User: The target is a GGDEF domain-containing protein from Micromonospora.

Target sequence: MLSHQHHVAELEARVAQLTAERDRYRHLALHDPLTGVLNRNGLAEHWRHVDPSHQLGLLDLDKFKAINDGHGHDAGDAVLVSVARQLGRLGTVARLGGDEFAIVGPPVPGVVPVWWVVLPDGQQITVGGTIGWADEVIPGDLAETLHRADIAMYAAKRRPVPARSRPGRRRVRDAVSVPVQRPGAGAR

Starting minibinder sequence: MSRRERRRERFEELMREAFEFFEEQFERFEDQAERFEERIERRMERLDEEEADDDDKEEFKKRAERQFEWYVRLFLSQVEDIFEQLERLR

This is the structural model for those sequences.
Amino acid sequence: MLSHQHHVAELEARVAQLTAERDRYRHLALHDPLTGVLNRNGLAEHWRHVDPSHQLGLLDLDKFKAINDGHGHDAGDAVLVSVARQLGRLGTVARLGGDEFAIVGPPVPGVVPVWWVVLPDGQQITVGGTIGWADEVIPGDLAETLHRADIAMYAAKRRPVPARSRPGRRRVRDAVSVPVQRPGAGAR
Amino acid sequence: MSRRERRRERFEELMREAFEFFEEQFERFEDQAERFEERIERRMERLDEEEADDDDKEEFKKRAERQFEWYVRLFLSQVEDIFEQLERLR
């Protein structure tokens, strides 16, 4: 009796331990280790239950290679973490690799996102991005939906940013969309 | 100049740069909000001309409301992130 109860308890503890390890490995398999948001596999899993009223957006950071080249990879990592944190406040986010993110939510056409980031060395930069929204969510087919979002993102990269929406209003200087520069260069 | 004085001067410079960035983004937010309102108004006029039923108009209004809220949240997320960055440096 007591020996049987100890054996059963030991097996239950081993099952719990193996279950916890599987859950940990599942988490690692579904999330980006740098930013903590979903990876491509995690996005695919989320897509199985996606709300049909939501759309998929692809975001690419403008001139991200230049940030790495000019400030080092620690700076690029800091930018990726900052972008992911800001986007995560809005909804479901995945990092697909490099400087590319996926966003699940209502489409916001015409918005040009910009991030204000303080790098590890204390320098401040402004990072822009280009986002394209899929014209249709295809349930059960993340790959086709990503393809449609990629087409929209490519088209957005070819389209000039509108100069102004109000006649006669002076546009703020291009510090918002500029290449990586030293902090304060455009401030006045 | 001491290390404490240099850190304070850098923080104050970053504060000024952040406020200038907020001003720029607020102007862009106003411009984009105006264009969004104009698009909504034009679309509603088309739905009226097409004699769209009440369910179609309501669905469009709900979609527009969600898009605008998302846009506002995007702007506020920028503000919140900058504030958090500055607090870490204080």

All structures and binding effects discussed here are computed predictions, not measurements.

What comes of a first round that gives the binder arginine in place of Glu13, alanine in place of Glu17 and aspartate in place of Glu27?

Advisor: The set is computed to be neutral, so the starting design remains the baseline. All three sit on helix 1. Position 13 has no stable partner either way, and position 17 still only grazes the target's Trp116 and Gln124. In a shifted pose, Asp27 rests against target Arg164, while binder Arg10 loses its hydrogen bond to the backbone of target Gly122.

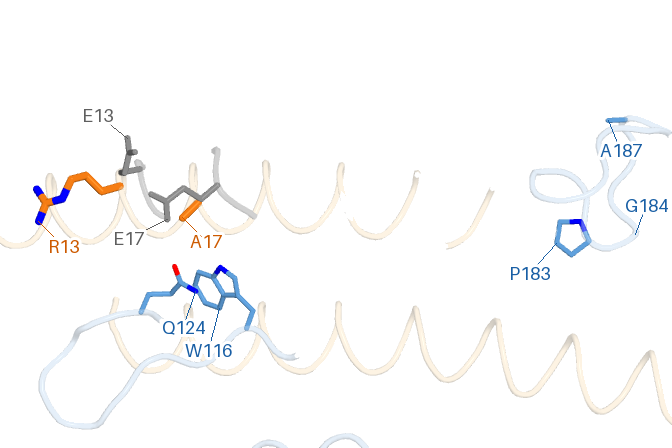
Alanine in place of Glu17 and arginine in place of Glu13, with old side chains gray, new ones orange and target residues, including Trp116 and Gln124, blue. The close-ups each come from a single predicted structure, whose polar contacts are dashed; the discussion ignores those that don't recur across predictions.

User: What about aspartate in place of Glu13 and proline in place of Asp81?

Advisor: This pair is computed to be strongly unfavorable, with no reliable pose. Asp81, on helix 2, forms a salt bridge with target Arg85 and a hydrogen bond with target Gln86. Proline offers neither and tends to break helices, which makes it the likelier cause.

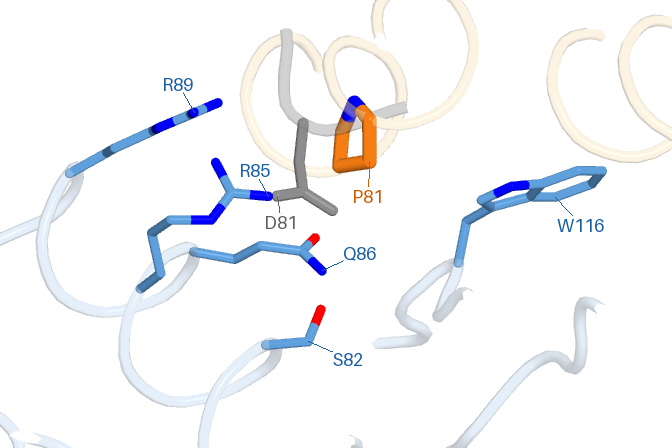
Proline in place of Asp81, with target Arg85, Gln86 and Arg89.

User: And valine in place of Phe21 with phenylalanine in place of Trp70?

Advisor: These mutations are computed to be unfavorable. Phe21 lies against the target's Val114 and Trp116, whereas valine reaches only Trp116. Trp70 nestles among target Leu90, Ile103, Pro106, Val108 and Trp133, and phenylalanine loses Ile103. Both smaller side chains probably cover this nonpolar surface less well.

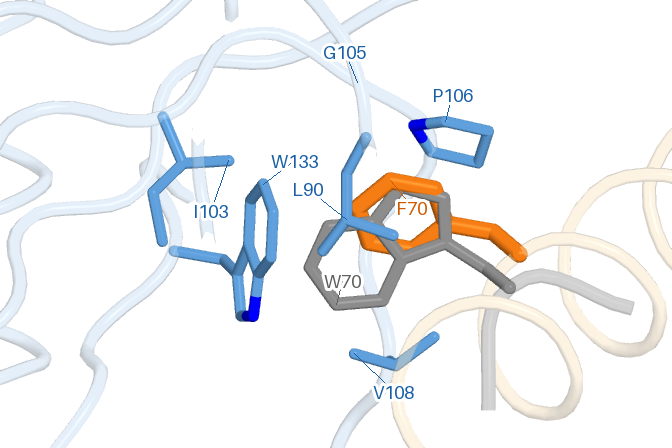
Phenylalanine in place of Trp70, with target Leu90, Ile103 and Trp133.

User: How do tyrosine in place of Ala18 and histidine in place of Arg73 fare?

Advisor: They are computed to be very unfavorable, and the binder cannot be placed with confidence. Ala18 sits against target Trp116, where a tyrosine ring may not fit. Arg73 hydrogen-bonds to the backbone of target Arg89 and Leu90, which the shorter histidine may not reach. Either could be responsible.

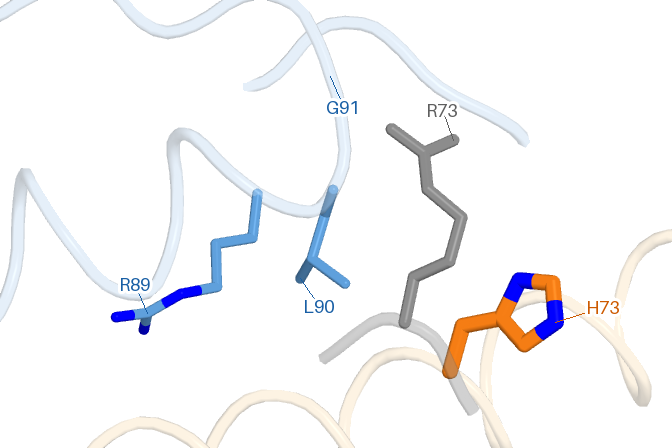
Histidine in place of Arg73, with target Arg89, Leu90 and Gly91.

User: What happens with glutamine in place of Arg10, phenylalanine in place of Gln32 and glutamate in place of Gln78?

Advisor: The round is computed to be strongly unfavorable, leaving no trustworthy pose. In the baseline, Arg10 and Gln78 hydrogen-bond to the target backbone at Gly122 and Val114 respectively, while Gln32 makes only glancing contact. Glutamate lacks glutamine's hydrogen-bond donor and may bury a charge, a plausible cause that this round does not isolate.

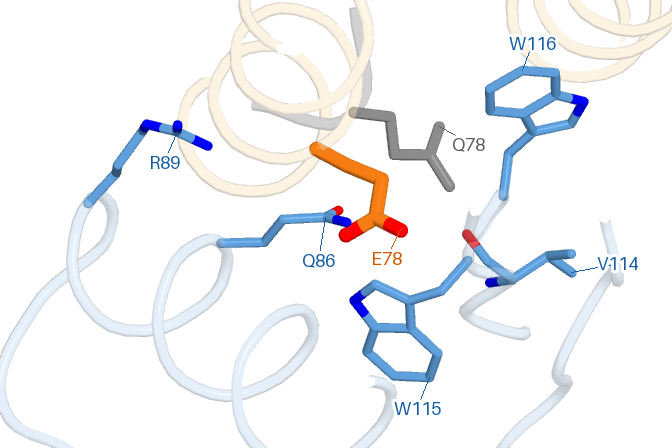
Glutamate in place of Gln78, laid onto the baseline pose, with target Gln86 and Val114.

User: What about valine in place of Leu14, valine in place of Ala18 and isoleucine in place of Phe21?

Advisor: Together they are computed to be highly unfavorable, and no dependable complex emerges. The original residues line one face of helix 1, all touching target Trp116. Each replacement branches close to the backbone, which suits helices less well and could spoil the fit around that ring.

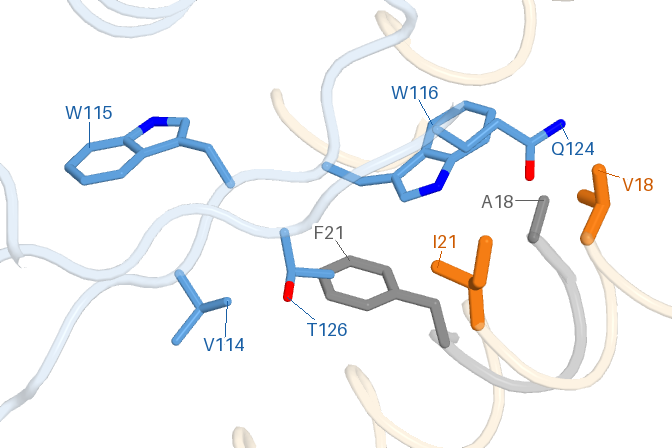
Isoleucine in place of Phe21 and valine in place of Ala18, with target Val114 and Trp116.

User: And serine in place of Glu17 with glutamate in place of Asp81?

Advisor: This pair is computed to be favorable and becomes the baseline. Where Glu17 only skims the target's Trp116 and Gln124, Ser17 hydrogen-bonds to both and rests against the tryptophan. Glu81 keeps the salt bridge to target Arg85, adds one to Arg89, and trades a hydrogen bond with Gln86 for one with Ser82. Its extra length probably helps it span the arginines. The pose also shifts, bringing binder Phe21 onto target Trp115. Neither mutation can be credited alone.

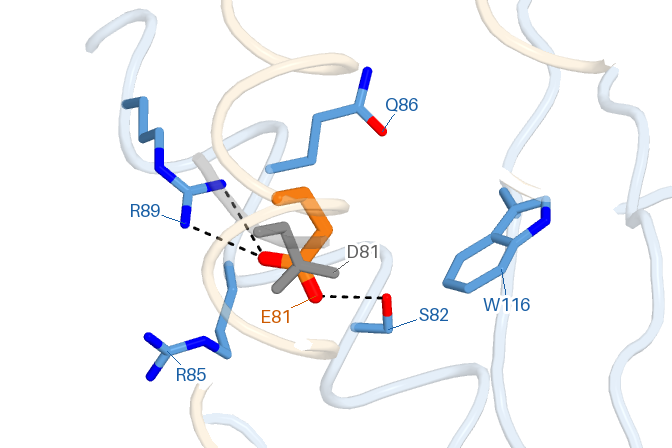
Glutamate in place of Asp81, with target Ser82, Arg85 and Arg89.

User: How about methionine in place of Ala18, alanine in place of Gln85 and lysine in place of Arg88?

Advisor: Against the new baseline, this is computed to be strongly unfavorable, with no credible pose. Binder Gln85 hydrogen-bonds to the backbone of target Trp116 and Val118, which an alanine side chain cannot do, and methionine may crowd Trp116. Lysine preserves the positive charge at a position near target Arg85.

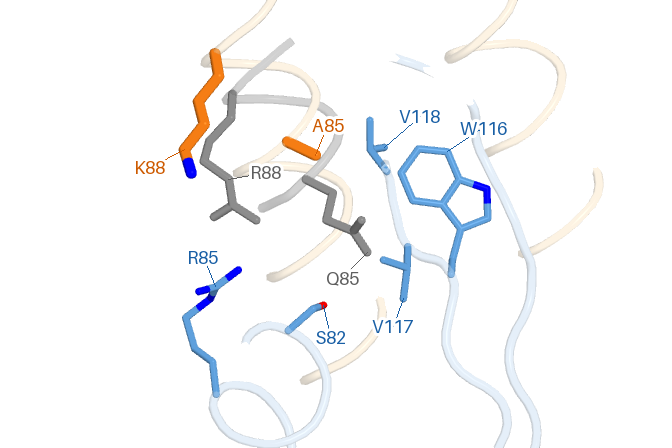
Alanine in place of Gln85 and lysine in place of Arg88, with target Arg85, Trp116 and Val118.

User: What do phenylalanine in place of Arg10 and methionine in place of Arg88 do?

Advisor: Their effect is computed to be unfavorable. Phe10 touches target Gly122 but gives up arginine's hydrogen bond to its backbone. Met88 removes a like charge beside target Arg85, yet hardly contacts it. Any relief seems outweighed, perhaps by the lost bond or by a shift that loosens binder Ser17's packing against target Trp116.

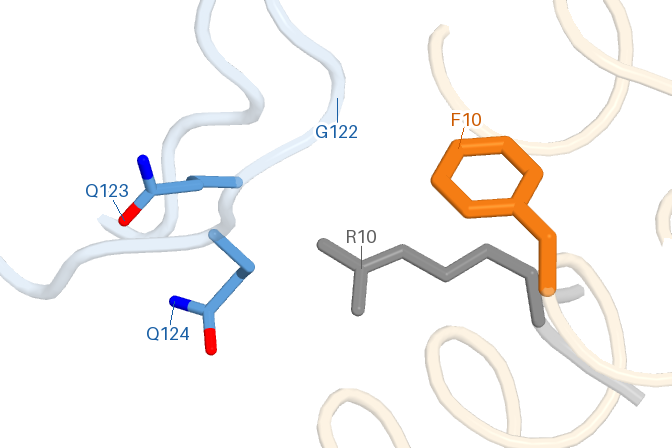
Phenylalanine in place of Arg10, with target Gly122, Gln123 and Gln124.

User: And phenylalanine in place of Glu23 with tyrosine in place of Phe26?

Advisor: The result is computed to be neutral, and neither is kept. These helix 1 positions make no lasting contact with the target before or after, so the new rings apparently have nothing to engage.

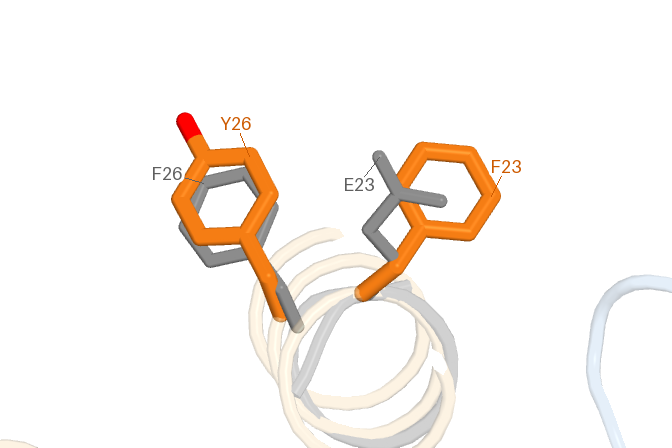
Phenylalanine in place of Glu23 and tyrosine in place of Phe26, with the old binder laid onto the new pose and no target residue in range.

User: What about tyrosine in place of Gln32, tryptophan in place of Leu74 and isoleucine in place of Glu80?

Advisor: The combination is computed to be favorable, and all three join the baseline. On helix 2, Leu74 touches the target's Leu90 and Val111. Tryptophan keeps these, extends to Leu87, Pro113 and Trp115, and hydrogen-bonds through its backbone to target Gln86. The larger ring plausibly fills this hydrophobic patch better.

Tyr32 exchanges a hydrogen bond to the backbone of target Gly110 for packing against Val108. Ile80 still lies against target Arg89 but forfeits the salt bridge. The tryptophan is the most suggestive change, though its share is not isolated.

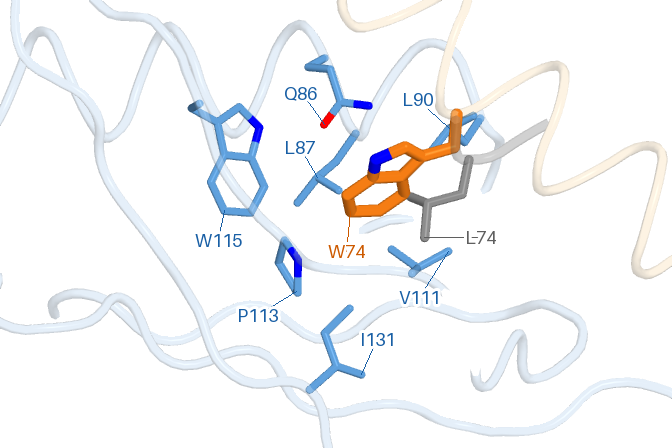
Tryptophan in place of Leu74, with target Leu87, Leu90, Pro113 and Trp115.

User: How does glycine in place of Ala18 with tyrosine in place of Gln78 compare?

Advisor: It is computed to be unfavorable. Glycine nearly loses alanine's contact with target Trp116 and may loosen helix 1. Tyr78 retains the hydrogen bond to the backbone of target Val114, but leans on that valine instead of Gln86. In the shifted pose, binder Leu14 also comes off Trp116.

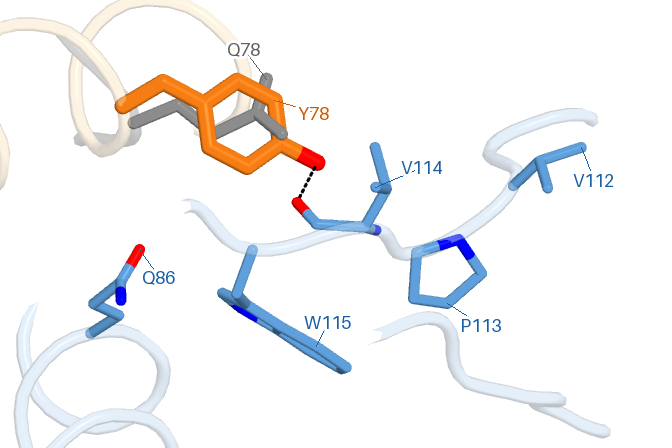
Tyrosine in place of Gln78, with target Gln86 and Val114.

User: What follows from tryptophan in place of Glu27 and glycine in place of Arg88?

Advisor: This round is computed to be unfavorable. Glu27 forms a salt bridge with target Arg169, whereas tryptophan lies against Ser165 instead. Gly88 removes the like charge near target Arg85 but has no stable contact and may weaken helix 2. Binder Trp74 also slips off target Trp115, so several causes are possible.

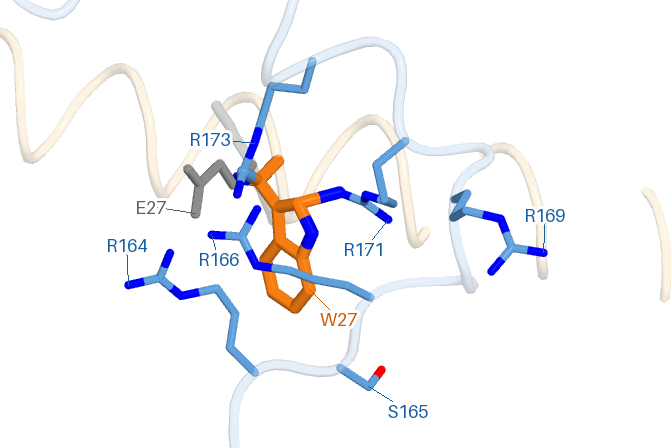
Tryptophan in place of Glu27, with target Ser165 and Arg169.

User: And arginine in place of Glu69, lysine in place of Glu81 and leucine in place of Glu84?

Advisor: These are computed to be strongly unfavorable, with no reliable placement. Glu69 has no regular partner, but Glu81 pairs with the target's Arg85 and Arg89, and Glu84 with Arg89. Removing both acids and setting lysine beside those arginines probably turns attraction into repulsion.

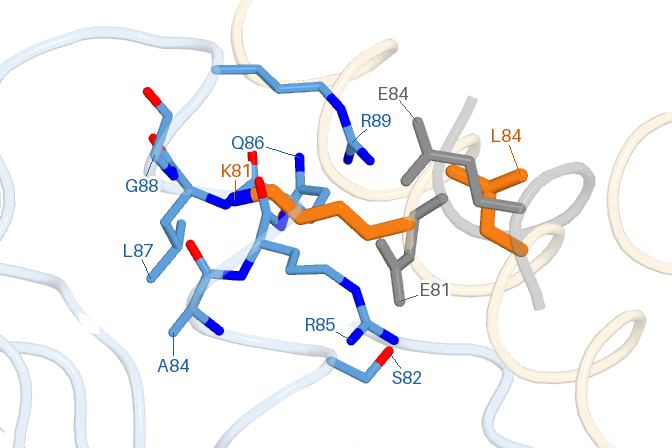
Lysine in place of Glu81 and leucine in place of Glu84, laid onto the baseline pose, with target Arg85 and Arg89.

User: What about methionine in place of Leu14, asparagine in place of Phe68 and serine in place of Gln78?

Advisor: The trio is computed to be unfavorable. Met14 preserves leucine's contacts with target Trp116 and Gln124. Ser78, probably too short, loses the hydrogen bond to the backbone of target Val114 and only brushes Gln86. Position 68 stays off the target, though losing its ring could affect the binder's own packing.

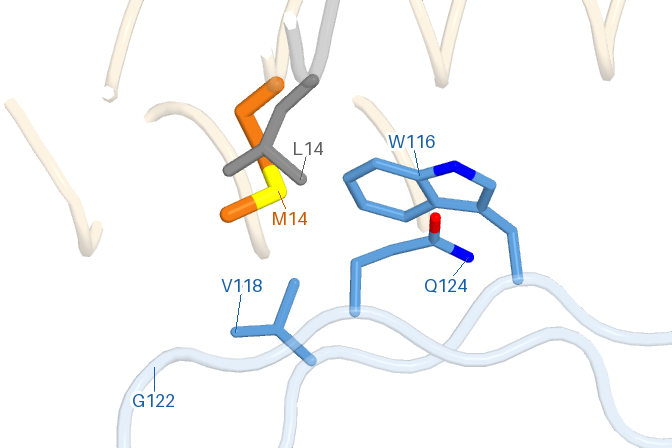
Methionine in place of Leu14, with target Trp116 and Gln124.

User: How do glutamine in place of Glu37, serine in place of Glu69 and asparagine in place of Ile82 fare?

Advisor: They are computed to be about even with the baseline, which stands. Position 37 loses only a faint contact with target Val178, and position 69 has none to lose. Asn82 rests against target Trp116 as isoleucine does, suggesting some tolerance there.

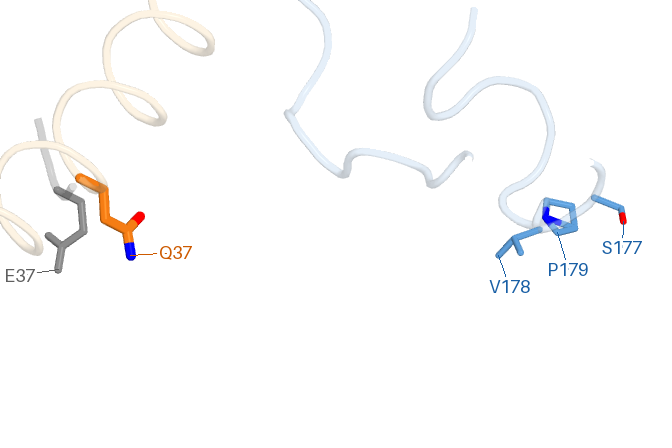
Glutamine in place of Glu37, with target Ser177, Val178 and Pro179.

User: And glutamate in place of Asp54 with alanine in place of Glu59?

Advisor: This pair is computed to be neutral and is not carried forward. Although the pose shifts, neither helix 2 position engages the target with its old or new side chain.

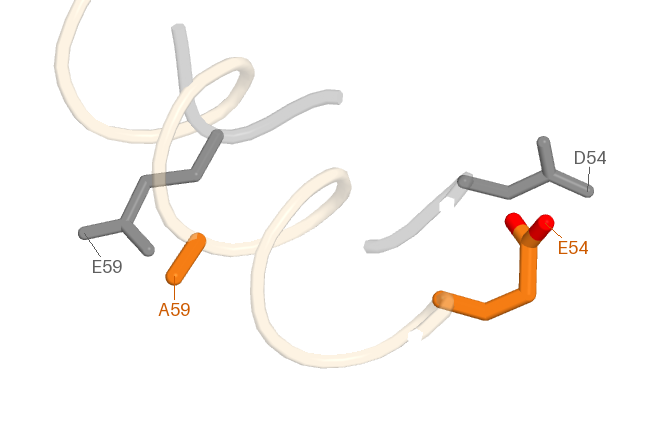
Glutamate in place of Asp54 and alanine in place of Glu59, with no target residue near enough to draw.

User: What about glycine in place of Ala33, leucine in place of Glu37 and asparagine in place of Glu81?

Advisor: The mutations are computed to be unfavorable. Positions 33 and 37 have little or no target contact. Asn81 hydrogen-bonds to target Gln86 and the backbone of Trp116, but loses the salt bridges to Arg85 and Arg89. The missing charge is a likely cause, though glycine may also destabilize helix 1.

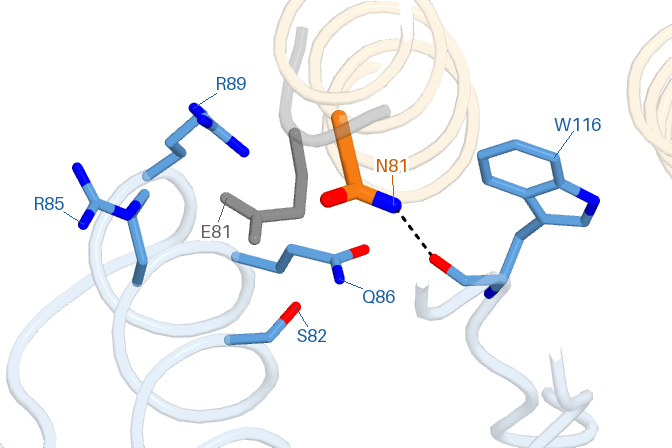
Asparagine in place of Glu81, with target Arg85, Gln86, Arg89 and Trp116.

User: Which design is best overall?

Advisor: The baseline from round eleven, carrying Ser17, Tyr32, Trp74, Ile80 and Glu81, is computed to be far more favorable than the start, and its interface is predicted with confidence.

Final sequence: MSRRERRRERFEELMRSAFEFFEEQFERFEDYAERFEERIERRMERLDEEEADDDDKEEFKKRAERQFEWYVRWFLSQVIEIFEQLERLR

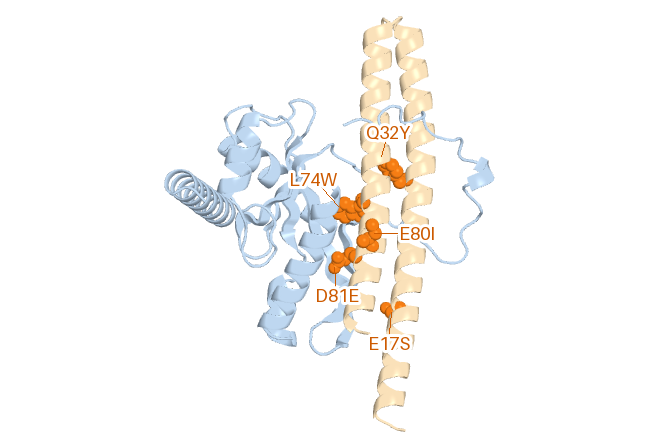
The final complex, with the target pale blue, the binder pale orange and side chains that differ from the start as orange spheres.

User: What does this target want from a binder?

Advisor: Since the mutations come in groups, each preference is an inference. The predictions favor large aromatics at binder positions 70 and 74, covering the hydrophobic surface around target Leu90. Around target Trp116 they favor a close fit from the binder's Leu14, small polar Ser17, compact Ala18 and aromatic Phe21.

They also favor acids facing the target's arginines, especially binder Glu81 between Arg85 and Arg89, supported by Glu84 at Arg89 and Glu27 at Arg169, though position 80 can do without its charge. The binder's Arg73, Gln78 and Gln85 supply long polar side chains that hydrogen-bond to the target backbone.

The predictions argue against anything larger or smaller than alanine at binder position 18, smaller side chains at 21 and 70, losing the acid at 81, replacing the backbone-bonding residues, and putting proline or glycine in the helices. Mutations confined to positions away from the interface are expected to gain little.